# Fitting a nanobody to an acyl carrier protein

The nanobody covers a mostly helical face of an acyl carrier protein from Bacillota. On this face, a hydrophobic patch of leucine and valine lies beside an acid-rich stretch, with an arginine to one side.

Target sequence: MSKVSETVFKCHTKLMKERGIERESCAELEVRRANGIDSLGIVNLILDIEEELNIDMDEYLPSIRKCKTIGEIVNIIENACA

Starting nanobody: EVQLVESGGGLVQAGDSLRLSCTASGRGVYLYGFAWFRQAPGKEREFVSVIILSDGYTDYADSVRGRFSISADSAKNTVYLQMNSLKPEDTAVYYCAVYTRFRDPEYGRLVRETHWGQGTQVTVSS

The predicted pose of the binder on its target:
Amino acid sequence: MSKVSETVFKCHTKLMKERGIERESCAELEVRRANGIDSLGIVNLILDIEEELNIDMDEYLPSIRKCKTIGEIVNIIENACA
Amino acid sequence: EVQLVESGGGLVQAGDSLRLSCTASGRGVYLYGFAWFRQAPGKEREFVSVIILSDGYTDYADSVRGRFSISADSAKNTVYLQMNSLKPEDTAVYYCAVYTRFRDPEYGRLVRETHWGQGTQVTVSS
């Protein structure tokens, strides 16, 4: 498991816990309000990931917003870090 | 050290419009985005709208979509909320939030922060 995937899952699990959702993140989870990811949730998720990985993801934001699963977000960020 | 000043609230009739503004000030403010929240008496604070400055992305809570519009003037560090077709259900204290992000020049680390305003009252009578 890559450092990127570990970070994304950690940040997403934290977001879900803050919203009262008792679930561990994984690549198959959908980007949905039921998984803690609404308009504000995606903003906070991205900012947490940027801080943890120390990267600027501004140019990837439109692509990230199109993702349907957490795994797709991981793939975009892995490519940005490559 | 970031200060937020909201203004534009007031008492209006159902169907009226109001425009809220919120200005961020402070040293070295690097703005990522703004959001508006509201809190009615006895209820939890709820999301209203967000704007991301890098690409102009906006979004809205379903309850206000089509009636409210968020915009920003980055040169003035100011966000606006245009509220049209106001309903009594929109009565609340409205808070702005600002998301800041900057790279620490000494250590090169990205630092994120969220700052909140003190709120402005909007009252819509029937």

Every verdict on binding here, like every structure, comes from computation rather than measurement. Residues are numbered sequentially along each chain, not by an antibody scheme. Each candidate alters the nanobody and is compared with the parent, the best design so far.

## Candidate 1

Tyr32→Ile + Tyr99→Asp gives a large predicted loss. In the parent, Tyr32 in CDR1 rests against target Leu47, and Tyr99 in CDR3 covers target Leu40 and Leu47. The candidate cannot be placed reliably. A carboxylate probably suits those leucines poorly, but either change could be responsible.

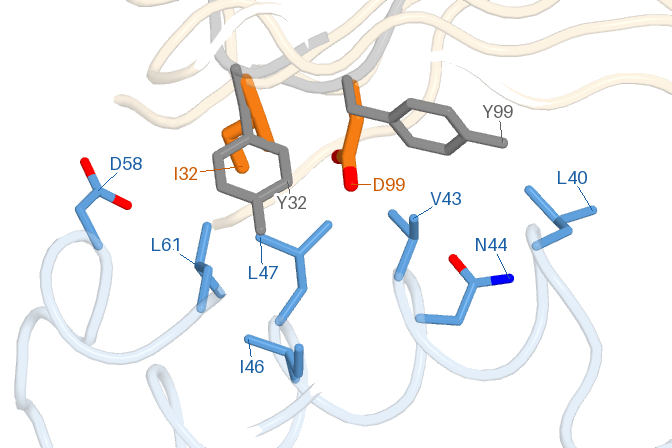
Tyr32→Ile + Tyr99→Asp overlaid on the parent's pose near target Leu40, Val43 and Leu47, with old side chains gray, new ones orange and target residues blue. The close-ups each come from a single predicted structure, whose polar contacts are dashed; only those that persist from model to model count as bonds in the text.

## Candidate 2

Arg101→Ser is strongly disfavored by the calculation. This CDR3 arginine forms salt bridges with target Glu50, Asp56 and Asp58, and without it no dependable binding arrangement emerges. Serine presumably lacks both the reach and the charge for this acidic cluster.

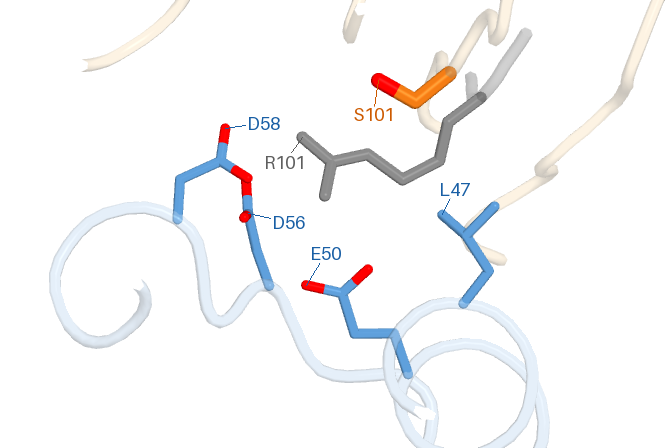
Arg101→Ser beside target Glu50, Asp56 and Asp58.

## Candidate 3

Arg103→Leu comes out behind in the prediction. The arginine, also in CDR3, hydrogen-bonds to target Asn54, whereas leucine finds no lasting contact. Its hydrocarbon side chain cannot supply that bond, which may explain the loss.

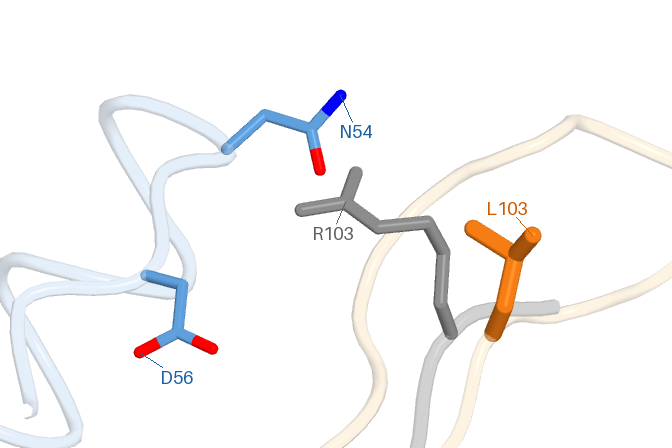
Arg103→Leu near target Asn54 and Asp56.

## Candidate 4

With Asp55→Glu, the nanobody is predicted to bind more weakly. The longer CDR2 side chain keeps the salt bridge to target Arg65 and adds packing against it and target Leu61. Elsewhere, binder Arg112 comes near the like charge of target Lys14. That repulsion might contribute, but the local contacts do not explain the loss.

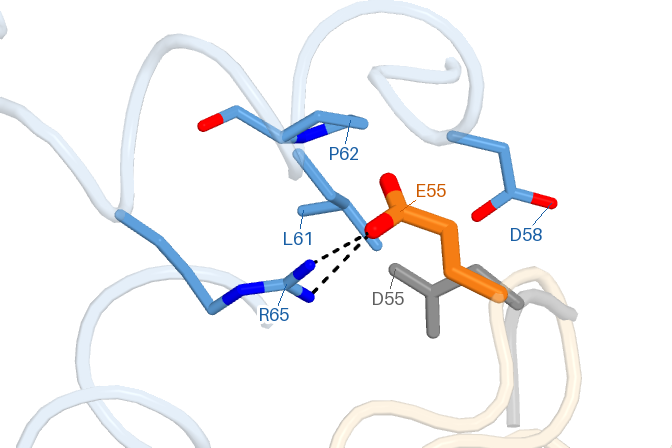
Asp55→Glu beside target Leu61 and Arg65.

## Candidate 5

Arg112→Asp leaves the prediction about level, so the parent stays. This CDR3 position still touches target Leu47 but loses its salt bridge to target Asp48. Aspartate gains packing and a backbone hydrogen bond with target Glu51, while sitting near the like charges of target Glu50 and Glu51. Contacts shift elsewhere too, so gains and losses may cancel.

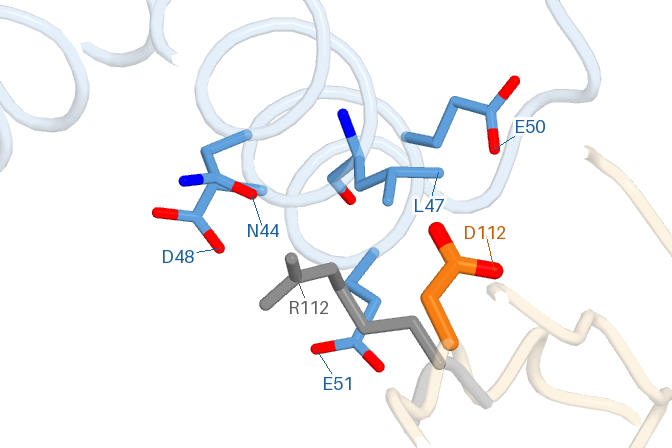
Arg112→Asp among target Leu47, Asp48, Glu50 and Glu51.

## Candidate 6

Tyr99→Phe + Arg101→His makes binding less likely, by the model. Phenylalanine keeps the contacts with target Leu40 and Leu47 and adds target Val43. Histidine, shorter than arginine and mostly neutral, only grazes the acidic cluster. The lost salt bridges are the likelier cause, although the pair does not isolate them.

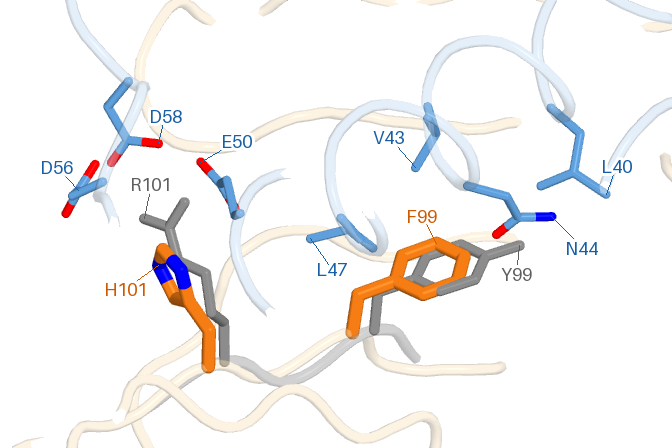
Tyr99→Phe + Arg101→His with target Leu40, Val43, Leu47, Glu50, Asp56 and Asp58.

## Candidate 7

Tyr57→Phe + Tyr99→Trp brings a predicted gain, and both changes enter the parent. In CDR2, Phe57 lies against target Arg65 as tyrosine does. Trp99 retains target Leu40 and Leu47, reaches target Val43 and hydrogen-bonds to target Asn44. A broad ring with an NH donor seems well matched to this patch, though the credit belongs to the pair.

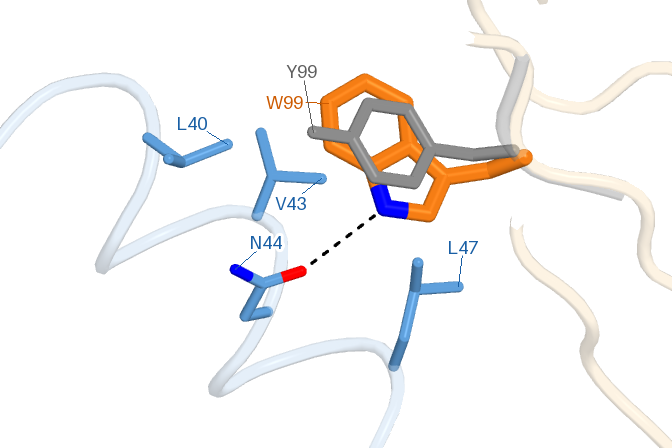
Tyr99→Trp against target Leu40, Val43, Asn44 and Leu47.

## Candidate 8

Arg109→Gln makes no clear difference to the prediction and is not kept. The CDR3 arginine only brushes target Glu51 and Asn54; glutamine hydrogen-bonds to the backbone of the former and packs against the latter. The new bond may merely replace one with water.

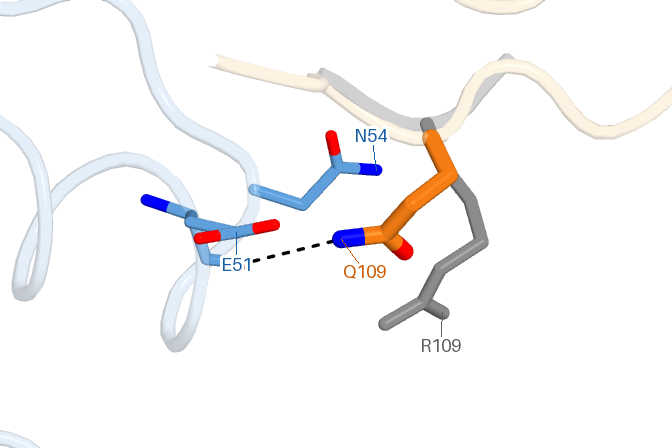
Arg109→Gln near target Glu51 and Asn54.

## Candidate 9

Phe57→Pro falls far behind in the prediction. It removes the aromatic ring lying against target Arg65, and the model finds no convincing placement. Proline also restricts the backbone and lacks an amide hydrogen, so it may distort CDR2.

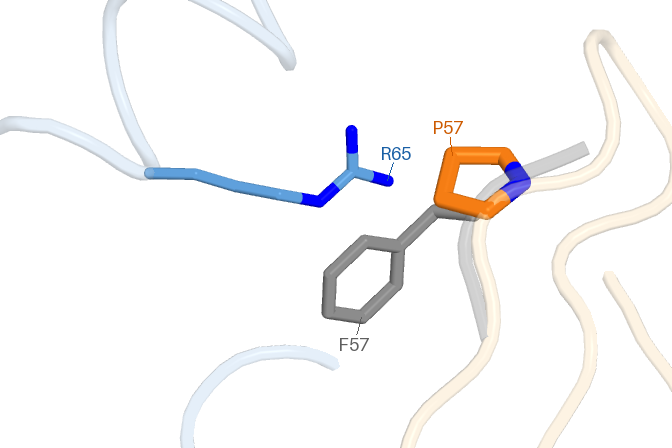
Phe57→Pro overlaid on the parent's pose beside target Arg65.

## Candidate 10

Arg103→Leu, now in the parent carrying Phe57 and Trp99, is again disfavored by the calculation. The hydrogen bond to target Asn54 disappears with nothing stable in its place. The same result in both backgrounds strengthens the case that this polar contact matters.

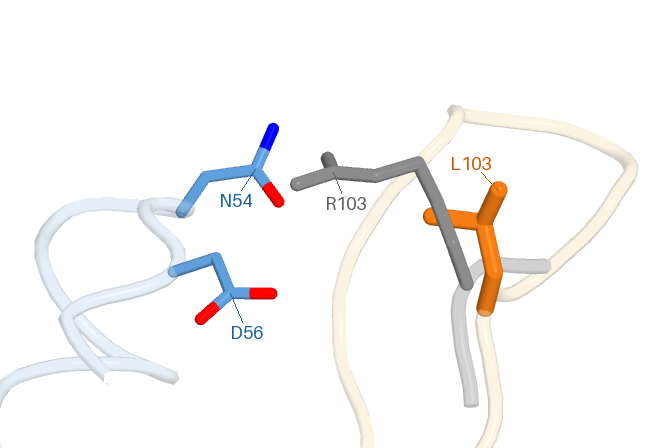
Arg103→Leu with target Asn54 and Asp56.

## Candidate 11

After Tyr32→Arg + Ile52→Leu, predicted binding is much weaker. Position 32 trades packing on target Val43 and Leu47 for salt bridges with target Glu50 and Asp58, while Leu52 in CDR2 keeps isoleucine's contact with target Val43. Binder Trp99 loses its hydrogen bond to target Asn44, and binder Arg101 its packing on target Glu50. Extra salt bridges apparently do not repay these losses, though neither change is tested alone.

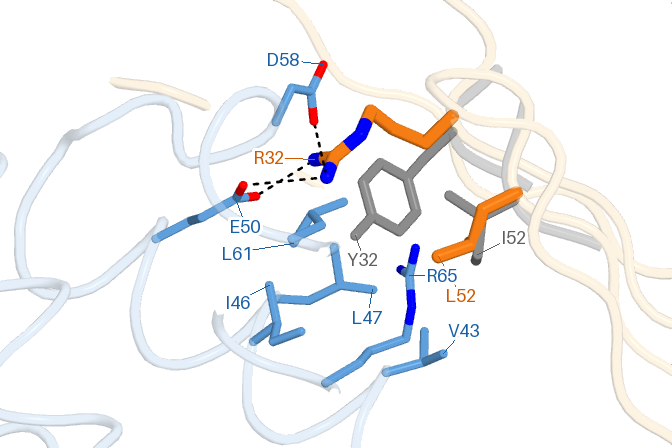
Tyr32→Arg + Ile52→Leu around target Val43, Leu47, Glu50 and Asp58.

## Candidate 12

For Ser54→Asn + Arg109→Ser, the predicted loss is large. Binder position 54, in CDR2, touches target Asp58 before and after, and position 109 goes from skimming target Glu51 and Asn54 to skimming only the latter. These small differences leave the result unexplained.

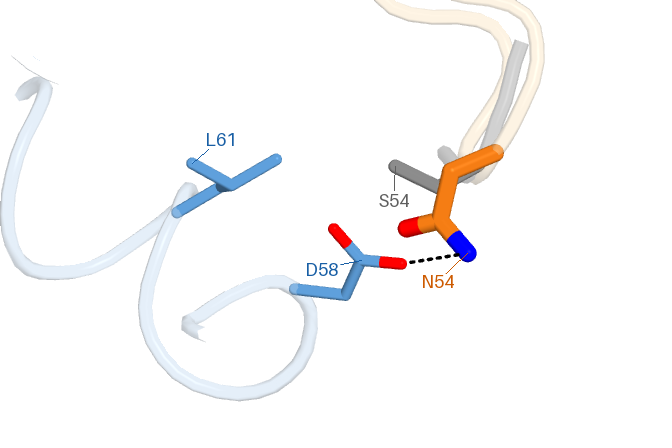
Binder Ser54→Asn near target Asp58 and Leu61.

## Candidate 13

Asp55→Ser + Arg103→His is far less likely to bind, by the model. The changes replace the residues that form a salt bridge with target Arg65 and a hydrogen bond with target Asn54. Losing either could matter, but the candidate's placement is too uncertain to show new contacts.

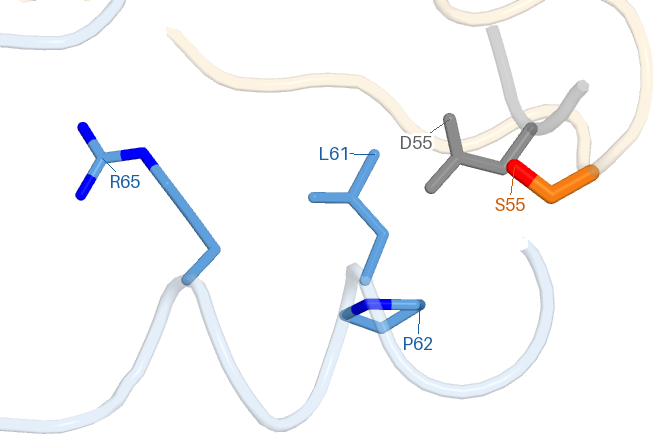
Asp55→Ser beside target Leu61, Pro62 and Arg65.

## Candidate 14

Ile52→Thr + Ser54→Ala comes out ahead in the prediction and becomes the parent. Position 52 exchanges packing on target Val43 for a hydrogen bond to target Arg65, while Ala54 stays against target Asp58. Binder Tyr30 gains a hydrogen bond to that aspartate, and binder Asp55 now touches target Leu61. The smaller side chains may let CDR2 settle better, but their separate effects are unknown.

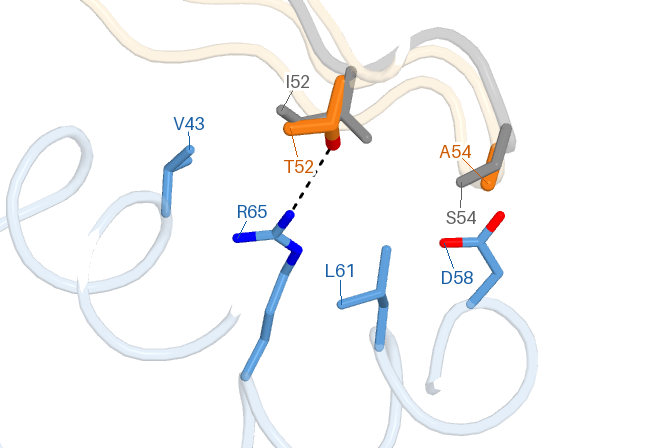
Ile52→Thr + Ser54→Ala with target Val43, Asp58, Leu61 and Arg65.

## Candidate 15

Trp99→Gln + Arg112→Ser is heavily disfavored by the calculation. Glutamine keeps the bond to target Asn44 and contact with target Leu47, but gives up target Leu40 and Val43. Serine swaps the salt bridge with target Asp48 for hydrogen bonds to target Glu51, and binder Tyr30 loses its bond. Since position 112 tolerates aspartate in an earlier parent, lost hydrophobic cover at 99 is the stronger suspect.

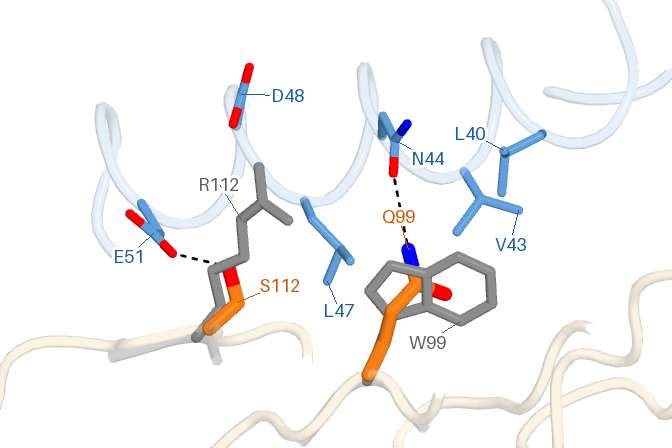
Trp99→Gln + Arg112→Ser along target Leu40, Val43, Asn44, Leu47, Asp48 and Glu51.

## Candidate 16

Arg112→His is predicted to bind more tightly and is kept. Histidine retains the contact with target Leu47 and replaces the salt bridge to target Asp48 with packing and hydrogen bonds to both that residue and target Glu51. Binder Val111 also meets target Glu51, although binder Tyr30 loses its bond to target Asp58. A compact polar ring seems to fit here better than a long charged chain.

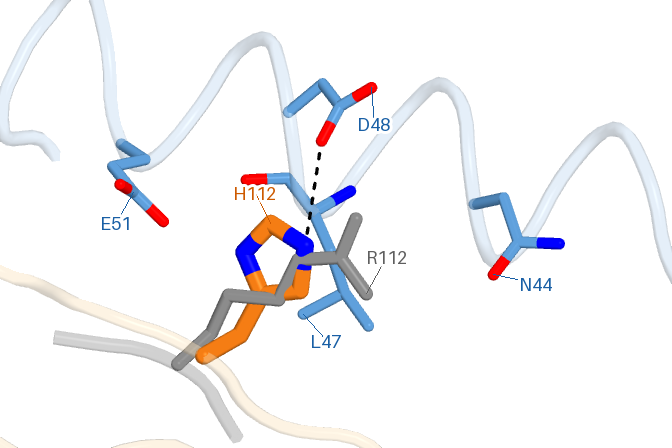
Arg112→His beside target Leu47, Asp48 and Glu51.

## The resulting design

The best design is candidate 16, which carries Ile52→Thr + Ser54→Ala + Tyr57→Phe + Tyr99→Trp + Arg112→His and comes out far ahead of the start in the prediction.

Final nanobody: EVQLVESGGGLVQAGDSLRLSCTASGRGVYLYGFAWFRQAPGKEREFVSVITLADGFTDYADSVRGRFSISADSAKNTVYLQMNSLKPEDTAVYYCAVWTRFRDPEYGRLVHETHWGQGTQVTVSS

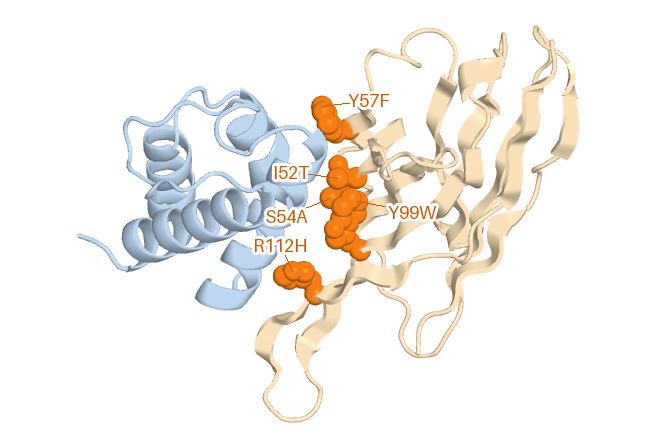
The whole final complex, with the target pale blue, the binder pale orange and side chains that differ from the start as orange spheres.

## What this target wants from a binder

The predictions favor aromatic cover over target Leu40, Val43 and Leu47. Binder Tyr32, Trp99 and the untested framework residue Phe37 provide it, with the tryptophan also bonding to target Asn44.

Along the acidic stretch, they favor a long positive side chain at binder 101, facing target Glu50, Asp56 and Asp58. Binder Arg103 supplies a hydrogen bond to target Asn54, and histidine is preferred at 112, where it both packs and hydrogen-bonds.

Around target Arg65, the favored binder has a short acid at 55, an aromatic ring at 57, and the small pair Thr52 and Ala54.

The calculations argue against proline at 57, shorter replacements for Arg101 or Arg103, and combinations that put non-aromatic residues at 32 or 99. They also disfavor Ser54→Asn + Arg109→Ser, for no evident reason. An added salt bridge or hydrogen bond does not guarantee a predicted gain, particularly when hydrophobic packing is lost in the exchange.